User: The target is a DUF4369 domain-containing protein from Myxococcia, and the binder is a nanobody.

Target sequence: MRRVWLVWWAWVALASGGAACGEGGEPLAEYFTVSGTLTSISHDASGRNAYLRLVSGTPETTMSESGTRFAGARAEFLMRLVPAGSYTLHAFVDMDGNASSADPVASSGDLVSPGRSLSVYSNVRADIADDAWSLMP

Starting nanobody: EVQLQESGGGLVQAGGSLRLSCAASGRTSSIEFMGWFRQAPGKEREFVAEILWSVGKTYYADSVKGRFTISRDNAKNTVYLQMNSLKPEDTAVYYCAAILEGETEYGYWGQGTQVTVSS

Here is the predicted structure of the unmutated complex.
Amino acid sequence: MRRVWLVWWAWVALASGGAACGEGGEPLAEYFTVSGTLTSISHDASGRNAYLRLVSGTPETTMSESGTRFAGARAEFLMRLVPAGSYTLHAFVDMDGNASSADPVASSGDLVSPGRSLSVYSNVRADIADDAWSLMP
Amino acid sequence: EVQLQESGGGLVQAGGSLRLSCAASGRTSSIEFMGWFRQAPGKEREFVAEILWSVGKTYYADSVKGRFTISRDNAKNTVYLQMNSLKPEDTAVYYCAAILEGETEYGYWGQGTQVTVSS
């Protein structure tokens, strides 16, 4: 029996994919999922919210976001409708509960991951392991 | 493959205690985590507690911290959930679950045991 994975909520960003169905010859934009597991064994993050974003370009533009919550040592995330491309994945864990879900920003005492390069040309997994986290001073 | 069997559920008055047990069999040497989840009628399954098998580190949902204690007996491949100061809100089917080494999510589940807390 497959387990139901719940994403607390996903806002579908309306992506202007750049491809319009015209005179029948133009391809539709390709979109993929990015999913993974955040693991924090060394720091007890159980019950804490975590926030992820994919950024692209110079200057960096946020292209996708996700929020999740730790159950024990793990949190699962899912980002849908990610356009094909190259990104940097950023994540942080709100250890003291002060981040706004509308505009989440890491603060002192939070766990932050280093940016991770990610090529999205199919559905991909991007796990963040226990040893990736640093405390934000 | 791992098989899990829960026991110890039942009816208890608010403020009371119960101890759940979950025996693992099969390929138990590969267990990385064992944990407890619960599902009340009409609600989604929620995390309760887990234990990292190698060293015994424990993790709890905020709603049960200070009232519930997860523990293990390595020789018997058994995990326990001691539930104290029970509230009607703790009424649910409790499931034992396991993560094996190399896996990132709970893939093995028991059949569940009913816990009912009367007011």

How does this design sit on the target?

Model: Every structure and binding outcome here comes from computational prediction rather than measurement. Numbering is sequential along each chain.

The nanobody covers a patch of strands and loops. Its E50 forms a salt bridge with target R74 and a hydrogen bond to the A73 backbone. Nanobody F33, F47, Y59 and I99 together cover target I41 and A71 through R74, while K57 and Y59 hydrogen-bond to the I41 backbone. From the framework, Y60 and D62 engage target S46 and R48, respectively.

User: What does E to Y at nanobody position 32 do?

Model: Predicted affinity falls sharply. E32, in CDR1, has no steady target contact, yet the variant has no reliable placement. The contacts do not explain this loss.

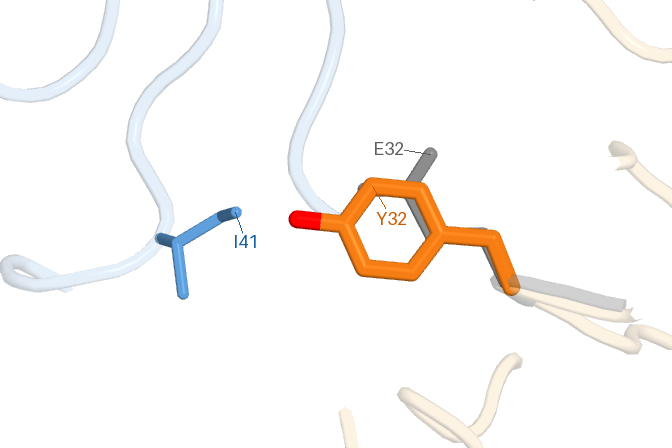
E to Y at position 32 is overlaid on the earlier pose near target I41, with the old side chain gray, the new one orange and target residues blue. Only one of the repeated predictions is pictured each time, with dashes for its possible hydrogen bonds; the text follows the consensus of the predictions, so the two can differ.

User: What about I to F at position 99 with G to S at position 107?

Model: This CDR3 pair is predicted to boost binding, and the variant becomes the current lead. F99 rests against target R74, as isoleucine does, while neither residue at 107 makes a lasting contact. An aromatic ring may suit arginine's flat, charged group, though this variant does not separate the two mutations.

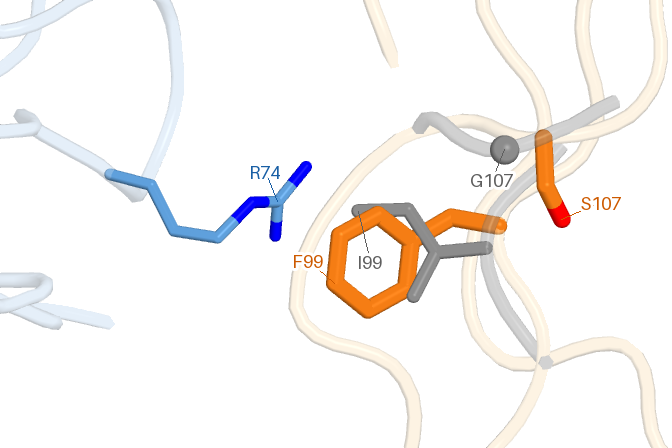
I to F at position 99 and G to S at position 107 appear with target R74.

User: And V to I at position 55 with F to E at position 99?

Model: Predicted binding is much weaker. V55, in CDR2, has no consistent target partner, whereas F99 meets target R74. Glutamate could in principle pair with that arginine, but no convincing complex emerges. Losing the ring is a plausible cause, with the other mutation's share unknown.

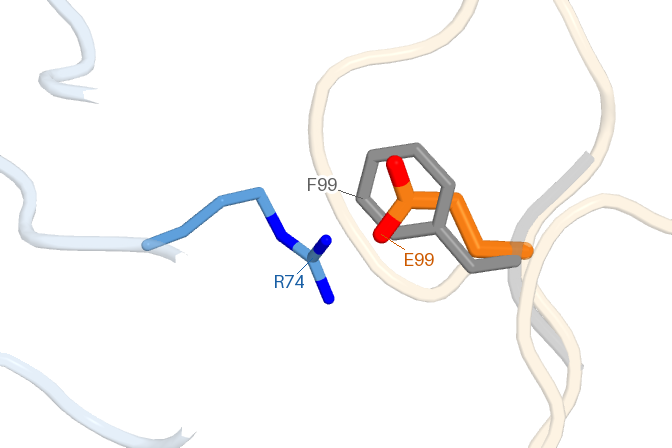
F to E at position 99 is overlaid on the earlier pose beside target R74.

User: How do L to S at position 52 and K to R at position 57 fare?

Model: These CDR2 mutations are predicted to diminish binding greatly. In the current lead, L52 grazes target I41, and K57 hydrogen-bonds to the backbone of I41 and S42. The variant's placement is uncertain. Arginine keeps the charge but may fit that backbone poorly, or serine may remove useful hydrophobic support.

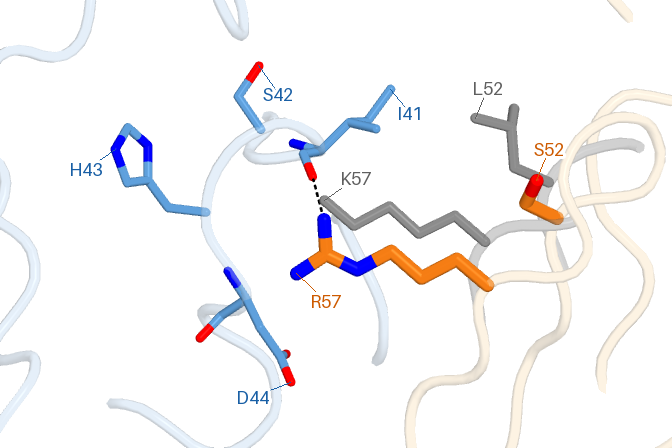
K to R at position 57 and L to S at position 52 appear with target I41 through D44.

User: What follows from E to R at position 50, T to V at position 104 and Y to S at position 106?

Model: Predicted affinity falls steeply, with no dependable pose. In CDR3, T104 only brushes target T37, E76 and R125, and Y106 brushes R74. E50, in CDR2, holds the salt bridge to R74, so reversing its charge is the likeliest of the three causes.

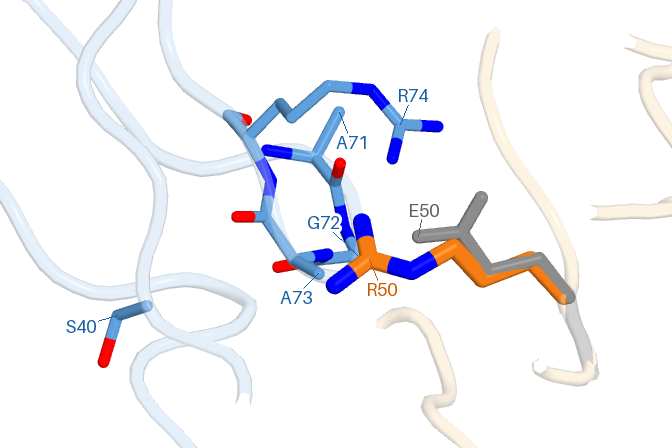
E to R at position 50 is overlaid on the earlier pose near target G72, A73 and R74.

User: What about K to H at position 57, Y to F at position 59 and T to K at position 104?

Model: Predicted binding is stronger, and all three mutations enter the current lead. F59, in CDR2, gives up tyrosine's hydrogen bond but keeps its packing against target I41, G72 and A73 and adds D44. H57 loses lysine's backbone bonds and just skims I41, while K104 lies near the like-charged target R125. The ring's packing may outweigh those apparent costs, but this variant alone cannot assign credit.

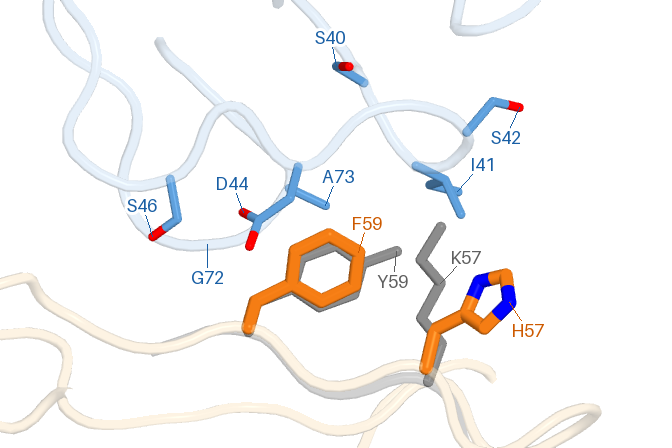
Y to F at position 59 and K to H at position 57 appear with target I41, D44, G72 and A73.

User: And F to Q at position 99 alone?

Model: It is predicted to diminish binding severely. F99 lies against target R74, and with glutamine the nanobody finds no clear seat. This single mutation suggests that a nonpolar surface suits that spot better than a flexible polar one.

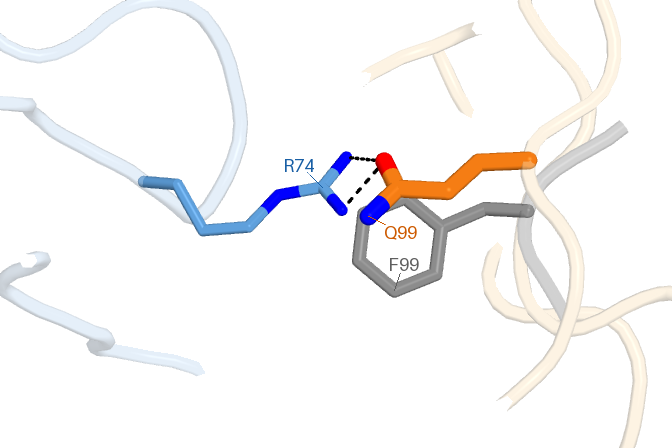
F to Q at position 99 is shown with target R74.

User: What does F to E at position 59 do?

Model: Predicted affinity falls a long way. The ring contacts target I41, D44, G72 and A73, whereas the glutamate variant cannot be placed reliably. It probably both removes packing and brings a negative charge close to D44.

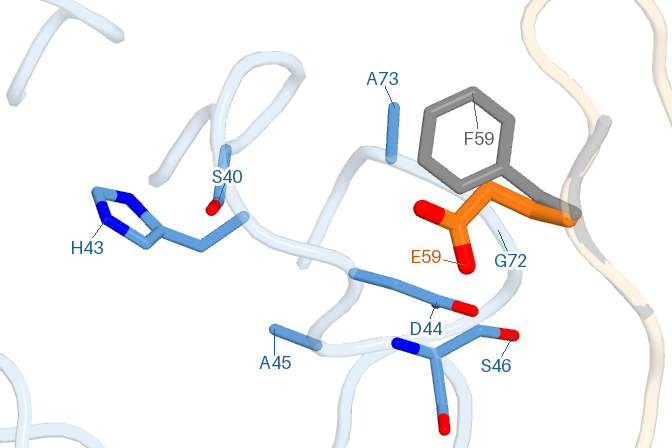
F to E at position 59 is overlaid on the earlier pose near target D44, G72 and A73.

User: How about E to Y at position 50, F to Y at position 59 and Y to V at position 106?

Model: Predicted binding is far weaker, and the pose is unresolved. Tyrosine cannot replace E50's salt bridge to target R74, which may explain part of the loss. F59's packing and Y106's light touch on R74 are also at stake, so no one mutation takes the blame.

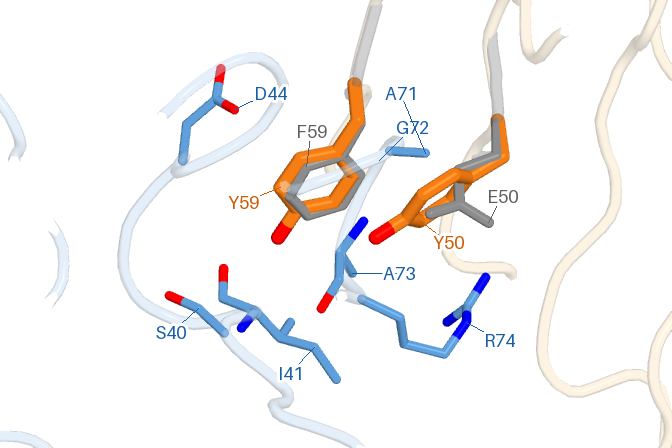
E to Y at position 50 and F to Y at position 59 are overlaid on the earlier pose near target I41, D44 and R74.

User: And just E to Q at position 50?

Model: Predicted affinity falls heavily. E50 touches target G72, bonds to the A73 backbone and pairs with R74. Glutamine has a similar size and can hydrogen-bond, yet gives no trustworthy pose, suggesting that the negative charge itself matters.

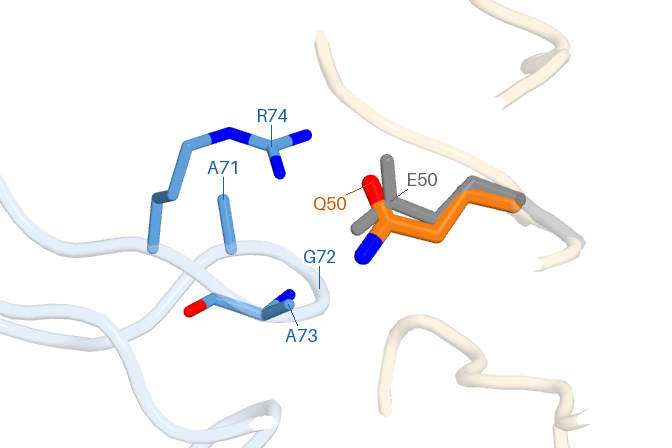
E to Q at position 50 is overlaid on the earlier pose beside target A71 through R74.

User: What comes of F to M at position 33, L to H at position 52 and F to I at position 99?

Model: Together they are predicted to diminish binding substantially. F33, in CDR1, presses against target I41 and A73, but M33 only grazes A73 and R74. The contact between position 99 and R74 also fades. H52 sits more firmly on I41 than leucine, and nanobody H57 gains a bond to the I41 backbone, but these gains apparently cannot offset losing two phenylalanine rings.

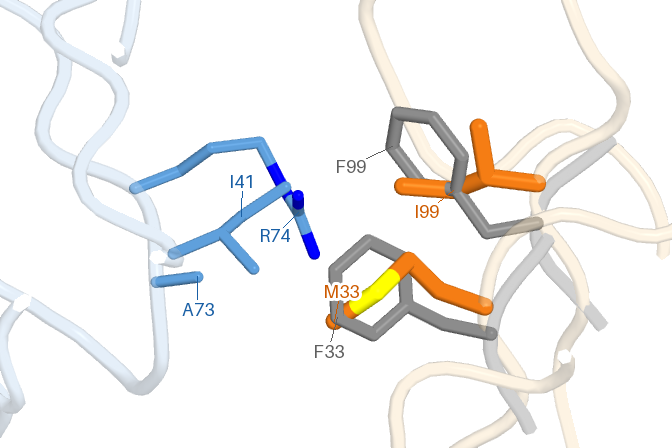
F to M at position 33 and F to I at position 99 appear with target I41, A73 and R74.

User: What about F to W at both positions 59 and 99, plus K to Y at position 104?

Model: Much weaker binding is predicted, with no settled pose. Replacing K104 removes a like charge near target R125, but tryptophan may be too bulky where F59 meets the target's loops or F99 meets R74. The individual effects remain unknown.

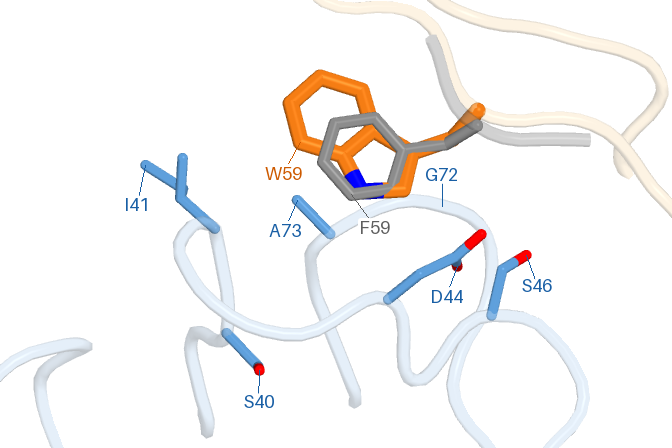
F to W at position 59 is shown with target I41, D44, G72 and A73.

User: What does H to K at position 57 do?

Model: Predicted affinity rises, making this the current lead. Histidine hardly reaches target I41, while lysine restores hydrogen bonds to the backbone of I41 and S42. Its long, amine-tipped chain seems well suited to those carbonyls, so the earlier three-mutation gain probably comes despite histidine.

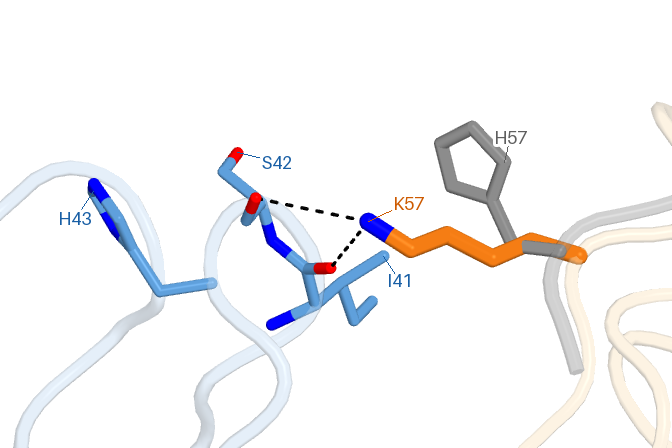
H to K at position 57 is shown with target I41, S42 and H43.

User: And F to Y at position 59 by itself?

Model: Predicted affinity falls sharply. Tyrosine hydrogen-bonds to the target's I41 backbone and still meets G72 and A73, but loses packing against I41 and D44. Accommodating the hydroxyl may shift the ring, costing more than the bond returns.

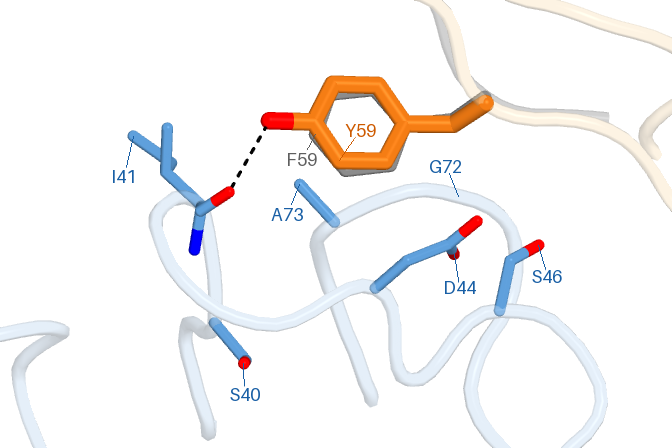
F to Y at position 59 appears with target I41, D44, G72 and A73.

User: How do K to I at position 57 and F to L at position 59 fare?

Model: Predicted binding is far weaker, and no clear placement remains. Isoleucine's side chain cannot make lysine's bonds to target I41 and S42, and leucine lacks the flat face that F59 offers the target's loops. Either loss could be responsible.

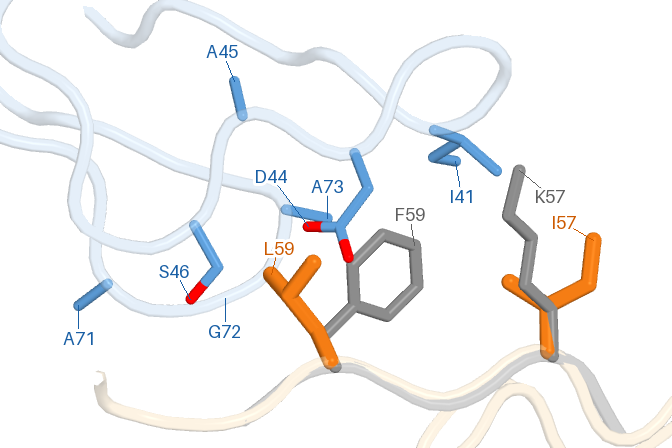
F to L at position 59 and K to I at position 57 are overlaid on the earlier pose near target I41, D44 and A73.

User: Which design comes out best, and what does this target want from a binder?

Model: The best carries Y to F at position 59, I to F at position 99, T to K at position 104 and G to S at position 107. Its predicted binding is far stronger than the starting design's, and its interface is modelled with confidence.

Final nanobody: EVQLQESGGGLVQAGGSLRLSCAASGRTSSIEFMGWFRQAPGKEREFVAEILWSVGKTFYADSVKGRFTISRDNAKNTVYLQMNSLKPEDTAVYYCAAFLEGEKEYSYWGQGTQVTVSS

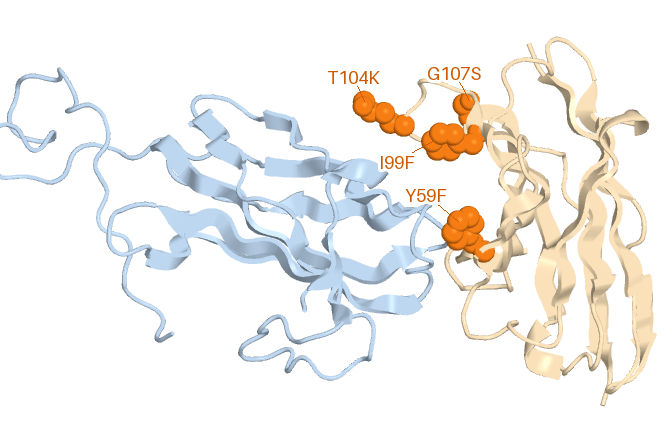
The whole final complex shows the target in pale blue and the binder in pale orange, with side chains that differ from the start as orange spheres.

The predictions favor a negative charge at nanobody position 50 to pair with target R74, and lysine at 57 to reach the I41 and S42 backbone. They favor phenylalanine at 59 against target I41, D44, G72 and A73, and at 99 against R74.

Nanobody F33 and F47 add aromatic packing, Y60 and K65 bond to target S46, and D62 pairs with target R48 and R69. K104 forms a salt bridge with target D127 despite nearby R125. No variant isolates these supporting contacts.

The predictions disfavor neutralizing E50, placing glutamine at 99, or putting a hydroxyl or negative charge at 59. They also favor keeping E32 over tyrosine, a reminder that a residue without steady target contact is not necessarily free to change.